# Substitutions in a minibinder against a Mucilaginibacter DUF1569 protein

The starting design was a 74-residue, three-helix minibinder lying against a helical stretch and neighbouring loops of a DUF1569 domain-containing protein from Mucilaginibacter.

Target sequence: MKSIFNTDNNAEIINRINQLSAISPAQWGSMDCAQMMAHCQLAMNMAFGNTKASRHWIGVLFGQIAKRRILKVKQLDRHMPAFVTLRVTDDCDFETEKRKFITIIQLALQKGEAGLVKYPHPYFGTFKSGEWAQLNWKHLDHHLRQFGA

Starting design: SSEETRLNARLLDMLVEEADVDNPIERRDLEFVRRHRELFRRLRAGEFTPADQAELDREVRAFAAAEARRRAAQ

Binder helix 1 laid Leu7, Leu11, Met14 and Leu15 along a nonpolar surface that included target Ile58, Phe62, Pro81 and Val84. Helices 2 and 3 covered target Trp57 and Leu61, while binder Glu3, Glu18 and Glu26 paired with target Arg87, Arg69 and Arg68, respectively.

All structures and effects on binding reported here were computed, not measured. Substitutions always refer to the binder, and target residues are marked as such.

## p.Glu3Ala + p.Val60Trp

Alanine replaced Glu3, which paired with target Arg87, and tryptophan replaced Val60, which touched target Trp57, Val60 and Leu61. The mutant ranked far worse than the starting design and could not be placed reliably. Either the lost charge pair or crowding by the indole ring may have been responsible.

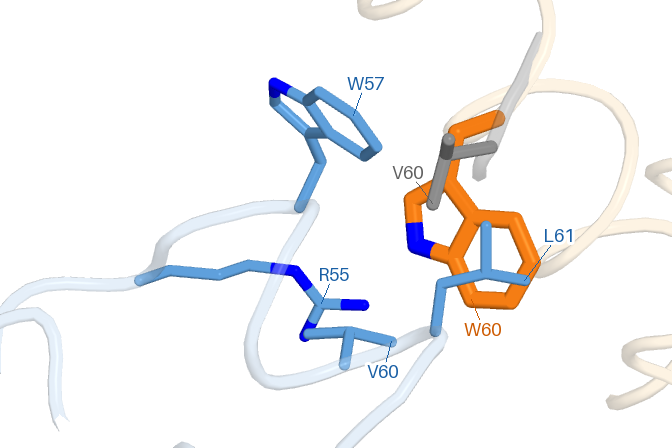
Binder p.Val60Trp near target Arg55, Trp57, Val60 and Leu61, with the old side chain gray, the new one orange and target residues blue. Each close-up shows one of several predicted models, with close polar atoms joined by dashes; the discussion ignores those that don't recur across predictions.

## p.Arg10Phe + p.Glu26Leu

Two charged residues became hydrophobic. Arg10 had touched target Pro81 and hydrogen-bonded to the backbone of target His79, while Glu26 had met target Ile65 and Arg68. Predicted affinity fell sharply. No dependable binding mode emerged, possibly because neither replacement could supply the original polar interactions.

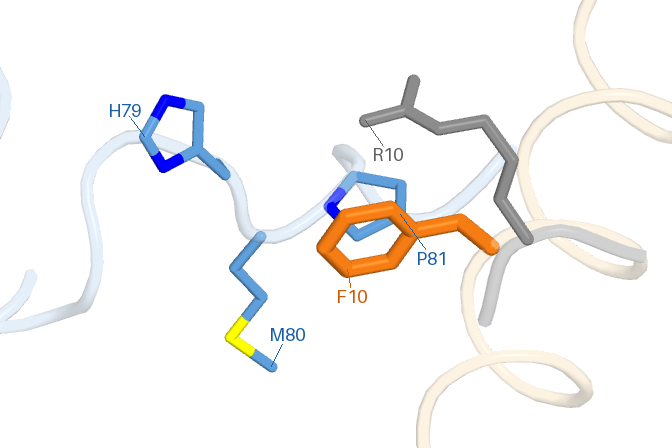
Binder p.Arg10Phe, laid onto the earlier pose, with target His79, Met80 and Pro81.

## p.Leu15Phe + p.Val60Ala

Leu15, against target Phe62 and Ala66, was enlarged, and Val60, against target Trp57, Val60 and Leu61, was shortened. This pair ranked worse. Phe15 additionally reached target Ile58, but Ala60 kept only target Leu61, and Val16 left target Phe62. The lost packing probably outweighed the gains.

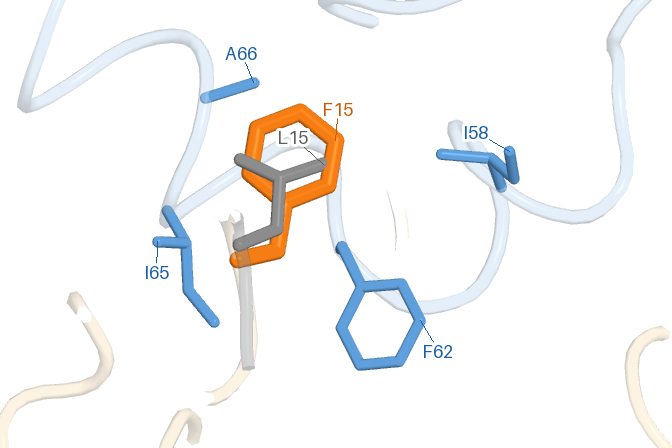
Binder p.Leu15Phe among target Ile58, Phe62, Ile65 and Ala66.

## p.Asn8Ser + p.Ala64Tyr

Serine replaced Asn8, which rested on target Ile58, and tyrosine replaced Ala64, which grazed target Val60. A large fall in predicted affinity followed. Tyr64 packed against target Val60, but Ser8 only skimmed the surface and Arg10 lost target Pro81. Looser helix 1 packing or excess bulk at position 64 could account for it.

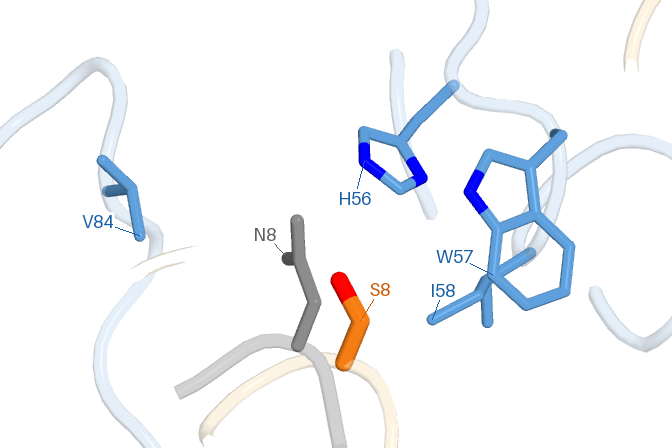
Binder p.Asn8Ser beside target His56, Trp57, Ile58 and Val84.

## p.Phe32Gln + p.Leu56Gln

Glutamines replaced Phe32 and Leu56, which covered target Leu61 and Trp57, respectively. The mutant ranked worse. Gln32 hydrogen-bonded to the backbone of target Leu61 and touched target Ile65, and Gln56 stayed on target Trp57. However, the binder shifted and Leu15 lost target Phe62, suggesting that new hydrogen bonds did not repay the disturbed hydrophobic fit.

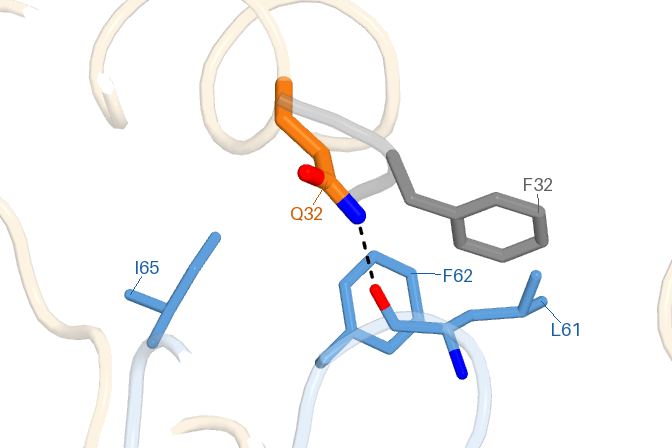
Binder p.Phe32Gln with target Leu61, Phe62 and Ile65, the old binder laid onto the new pose.

## p.Leu56Phe + p.Asp57Trp

Aromatic residues replaced Leu56, which lay against target Trp57, and Asp57, which scarcely reached it. Predicted affinity dropped steeply. Both new rings packed against that target tryptophan, so the contacts did not explain the loss.

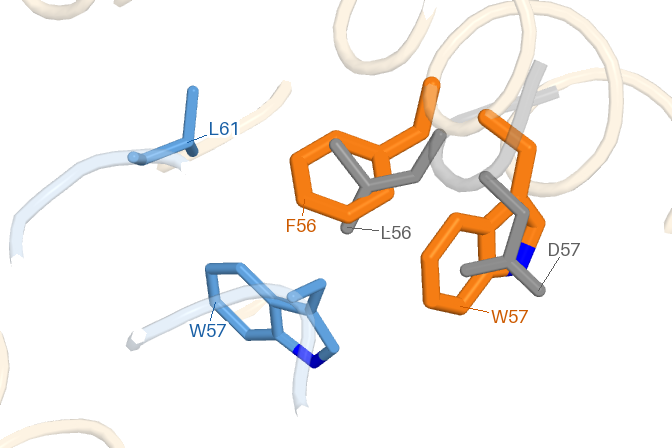
Binder p.Leu56Phe + p.Asp57Trp beside target Trp57 and Leu61.

## p.Glu4Arg + p.Leu11Met

Glu4, on target Val84, became arginine, and Leu11, nestled among target Ile58, Pro81, Phe83 and Tyr123, became methionine. The result ranked worse. Both positions kept their partners, but Arg10 lost target Pro81 and Val16 lost target Phe62. Methionine may have fitted less snugly, or a positive charge may have been unfavorable near target Arg87.

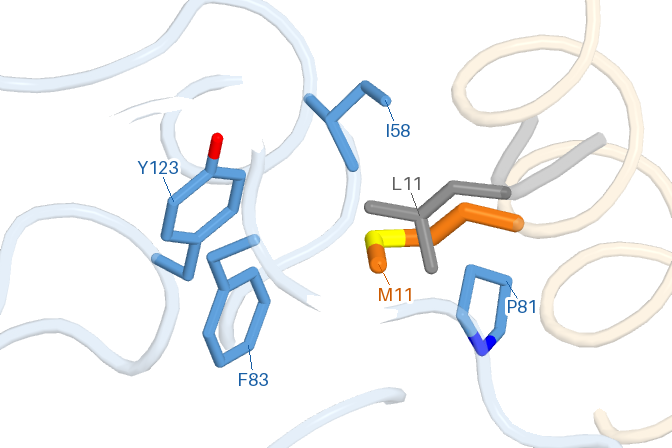
Binder p.Leu11Met among target Ile58, Pro81, Phe83 and Tyr123.

## p.Glu4Asp + p.Glu26Asp

Two acidic side chains were shortened: Glu4, on target Val84, and Glu26, which touched target Ile65 and paired with target Arg68. Predicted affinity rose, making this the best design so far, and both substitutions were carried forward. The aspartates retained those contacts, and Asp4 added a salt bridge to target Arg87. That bridge or the lower flexibility of aspartate may have helped, although this mutant did not separate the two substitutions.

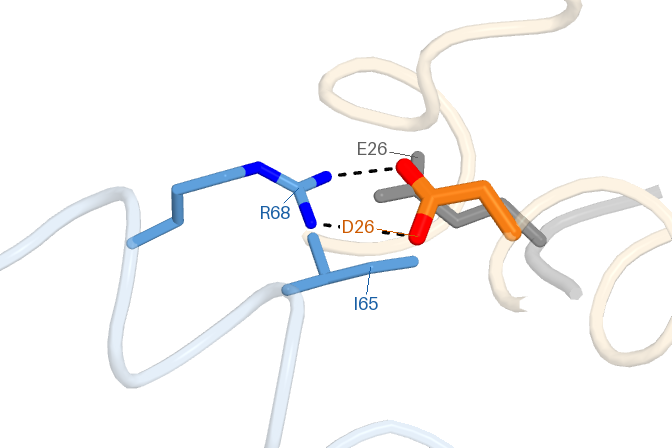
Binder p.Glu26Asp with target Ile65 and Arg68.

## p.Asn8Leu + p.Leu15Ile

Leucine replaced Asn8, on target Ile58, and isoleucine replaced Leu15, now against target Phe62, Ile65 and Ala66. The mutant ranked far worse than the best design so far, and its placement was uncertain. Position 8 may need polarity, or isoleucine, branched close to the backbone, may have suited the helix poorly.

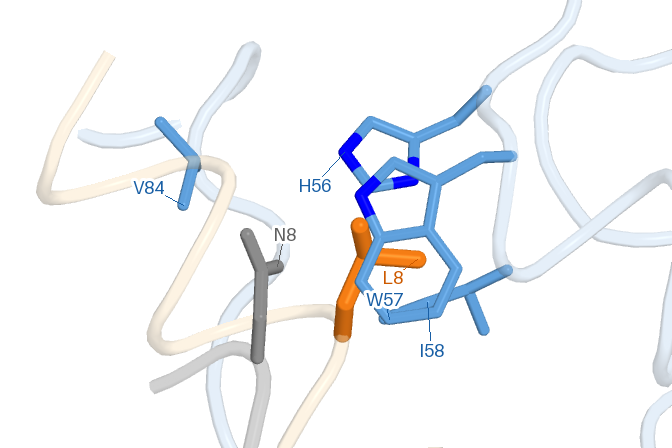
Binder p.Asn8Leu, laid onto the earlier pose, with target His56, Trp57, Ile58 and Val84.

## p.Asn8Leu + p.Val60Met

Asn8, on target Ile58, again became leucine, while methionine replaced Val60 against target Trp57, Val60 and Leu61. Predicted affinity fell heavily, with no reliable complex to inspect. The repetition cast suspicion on Leu8 without excluding harm from its companion substitutions.

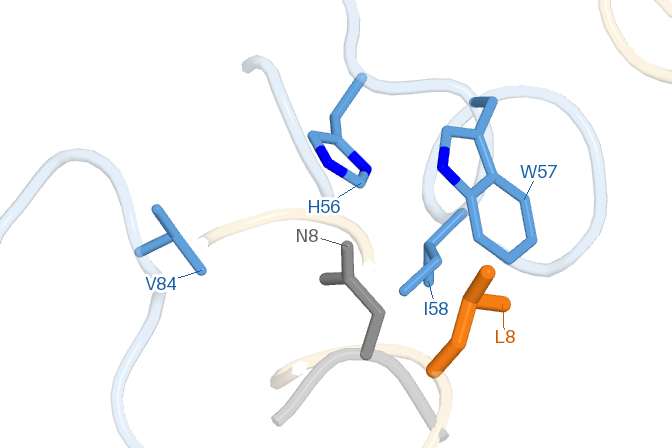
Binder p.Asn8Leu superimposed on the earlier pose, near target His56, Trp57, Ile58 and Val84.

## p.Asn8Asp + p.Asp29Gly

Aspartate replaced Asn8, on target Ile58, and glycine replaced Asp29, on target Phe62. This mutant ranked far better and became the best design so far, with both substitutions retained.

Asp8 hydrogen-bonded to target His56 and packed against target Trp57 and Ile58. Gly29 made little contact itself, but Leu30 reached target Phe62, Leu12 reached target Trp57, and Asp26 hydrogen-bonded to target Gln64, although Val60 lost target Leu61. Plausibly, Asp8 anchored helix 1 while removing a carboxylate from a nonpolar patch let helix 2 settle. Their separate contributions remained unresolved.

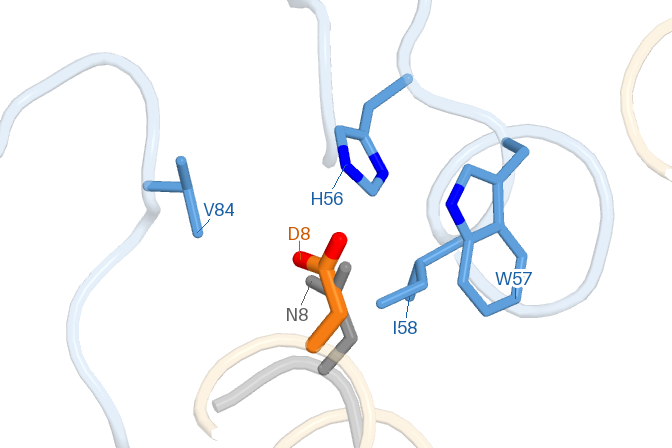
Binder p.Asn8Asp with target His56, Trp57, Ile58 and Val84.

## p.Leu15Phe + p.Gln53Thr

Leu15, against target Phe62, Ile65 and Ala66, became phenylalanine, and Gln53, which brushed target Trp57, became threonine. Predicted affinity fell. Phe15 again added target Ile58, but Thr53 made no lasting contact and Arg10 lost target Pro81. The larger ring may have disturbed the seating of helix 1.

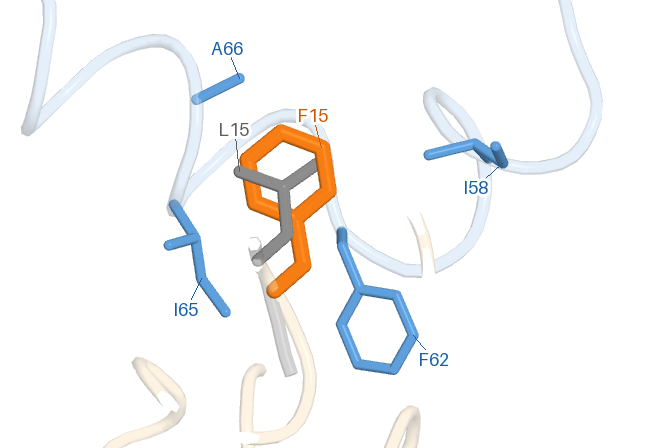
Binder p.Leu15Phe beside target Ile58, Phe62, Ile65 and Ala66.

## p.Asp4Glu + p.Glu18Lys

Asp4, which met target Val84 and Arg87, reverted to glutamate, and Glu18, paired with target Arg69, became lysine. The ranking was essentially unchanged, and neither substitution was kept. Glu4 preserved the bridge to target Arg87, while Lys18 sat against target Arg69 despite their like charges. The salt bridge at position 18 thus appeared dispensable, unless Glu4 offset its loss.

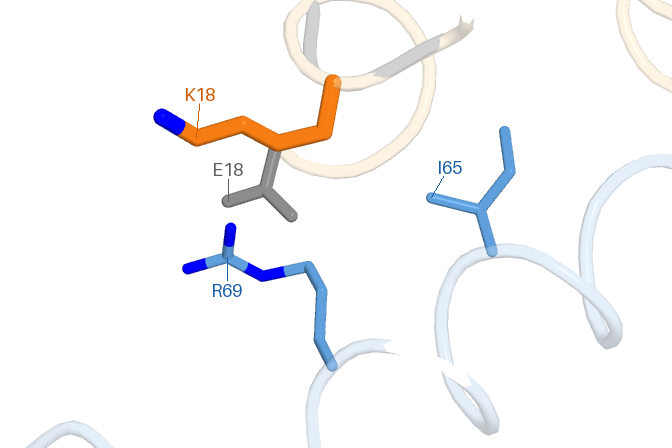
Binder p.Glu18Lys with target Ile65 and Arg69.

## p.Leu15Thr + p.Glu18Arg

Threonine replaced Leu15, on target Phe62, Ile65 and Ala66, and arginine replaced Glu18, the partner of target Arg69. The combination ranked worse. Arg18 bridged to target Asp77 but remained near the positive target Arg69. Thr15 lost target Ala66, and Asp4, Arg10 and Met14 also shed contacts. Since lysine had seemed tolerable at position 18, the smaller, more polar Thr15 was the likelier cause.

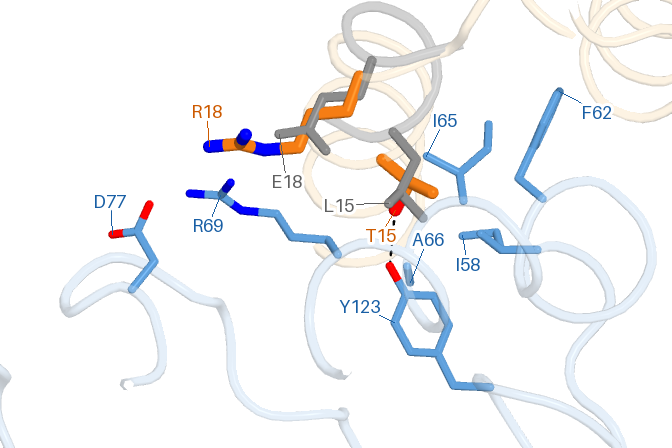
Binder p.Leu15Thr + p.Glu18Arg with target Ile58, Phe62, Ile65, Ala66, Arg69, Asp77 and Tyr123.

## p.Asp8Ala + p.Glu18Asp

Asp8, which engaged target His56, Trp57 and Ile58, was cut back to alanine, and Glu18, paired with target Arg69, to aspartate. Predicted affinity declined. Asp18 kept the salt bridge, whereas Ala8 lost the hydrogen bond to target His56 and hardly reached the other two, pointing to position 8 as the probable cause.

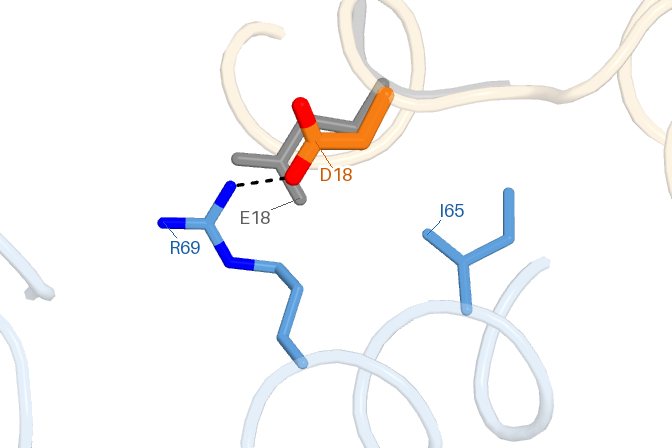
Binder p.Glu18Asp with target Ile65 and Arg69.

## p.Val16Gln + p.Ile25Ala

Val16, on target Phe62, became glutamine, and Ile25, on target Gln64, became alanine. Predicted affinity held about level, and the best design so far was retained. Both residues kept their partners, and the Ala25 backbone hydrogen-bonded to target Gln64. Neither position appeared to require a branched hydrophobic side chain.

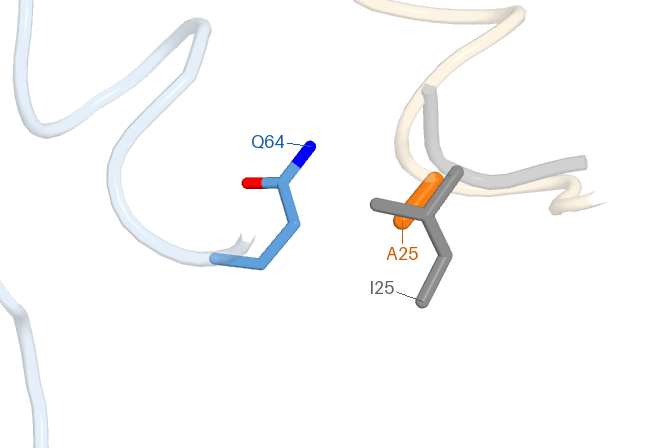
Binder p.Ile25Ala beside target Gln64.

## p.Gly29Ile + p.Ala64Ile

Isoleucines replaced Gly29, which grazed target Leu61 and Phe62, and Ala64, which grazed target Val60. The mutant ranked far worse. Both new side chains packed against those neighbours, but helix 1 contacts rearranged, with Leu7, Asp8 and Arg10 losing target Val84, Trp57 and Pro81, respectively. Added bulk at either site may have strained the wider fit.

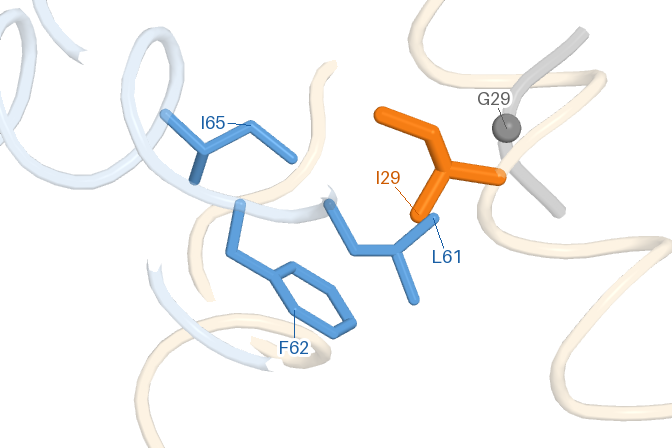
Binder p.Gly29Ile with target Leu61, Phe62 and Ile65.

## p.Gly29His + p.Leu56Val

Histidine replaced Gly29, lightly touching target Leu61 and Phe62, and valine replaced Leu56, on target Trp57. Predicted affinity fell substantially. His29 packed against both neighbours and hydrogen-bonded to the backbone of target Leu61. Val56 kept target Trp57, but Asp8 and Leu12 lost it, consistent with a side chain at position 29 hindering close approach.

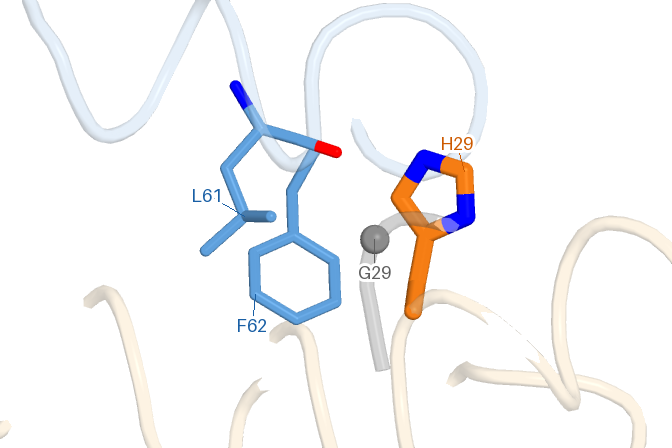
Binder p.Gly29His with target Leu61 and Phe62.

## p.Asp26Trp + p.Ala64Met

Asp26, which engaged target Gln64, Ile65 and Arg68, became tryptophan, and Ala64, just reaching target Val60, became methionine. This pair ranked far worse. Trp26 lay on target Phe62 and Ile65 without the former hydrogen bond and salt bridge, and Met64 packed against target Val60. Lost polar interactions and bulk at position 64 were both plausible causes.

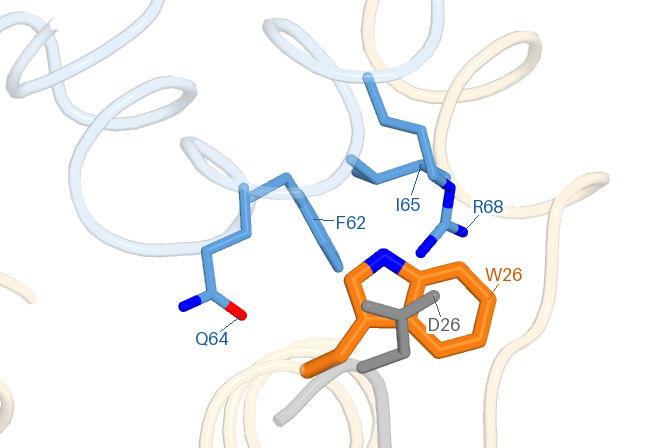
Binder p.Asp26Trp with target Phe62, Gln64, Ile65 and Arg68.

## The final design and what the predictions favored

The best design overall carried p.Glu4Asp + p.Asn8Asp + p.Glu26Asp + p.Asp29Gly. It ranked far better than the start, with a confidently predicted interface.

Final design: SSEDTRLDARLLDMLVEEADVDNPIDRRGLEFVRRHRELFRRLRAGEFTPADQAELDREVRAFAAAEARRRAAQ

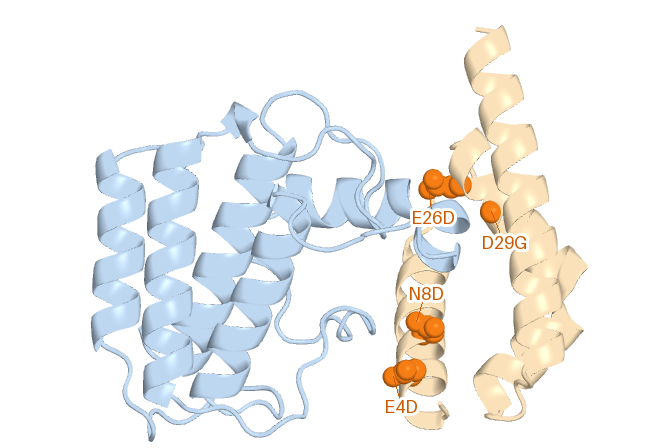
The final complex, with the target pale blue, the binder pale orange and side chains that differ from the start as orange spheres.

Because substitutions came in pairs, preferences at single positions are inferences. The predictions favored keeping the hydrophobic centre: Leu11 among target Ile58, Pro81, Phe83 and Tyr123, Leu15 on target Phe62, Ile65 and Ala66, and Phe32, Leu56 and Val60 over the patch formed by target Trp57 and Leu61.

Around that centre, they favored Asp8 beside target His56, Asp26 beside target Gln64 and Arg68, and either acidic residue at position 4 near target Arg87. Glycine suited position 29 and alanine position 64, while positions 16, 18 and 25 appeared more permissive.

The predictions argued against replacing Leu15, putting hydrophobic residues at positions 8 or 26, and adding bulk at positions 29, 60 or 64. Larger side chains often gained local contacts in mutants that ranked worse, whereas the favored design combined its original hydrophobic core with short acidic side chains and room for target Leu61 and Phe62.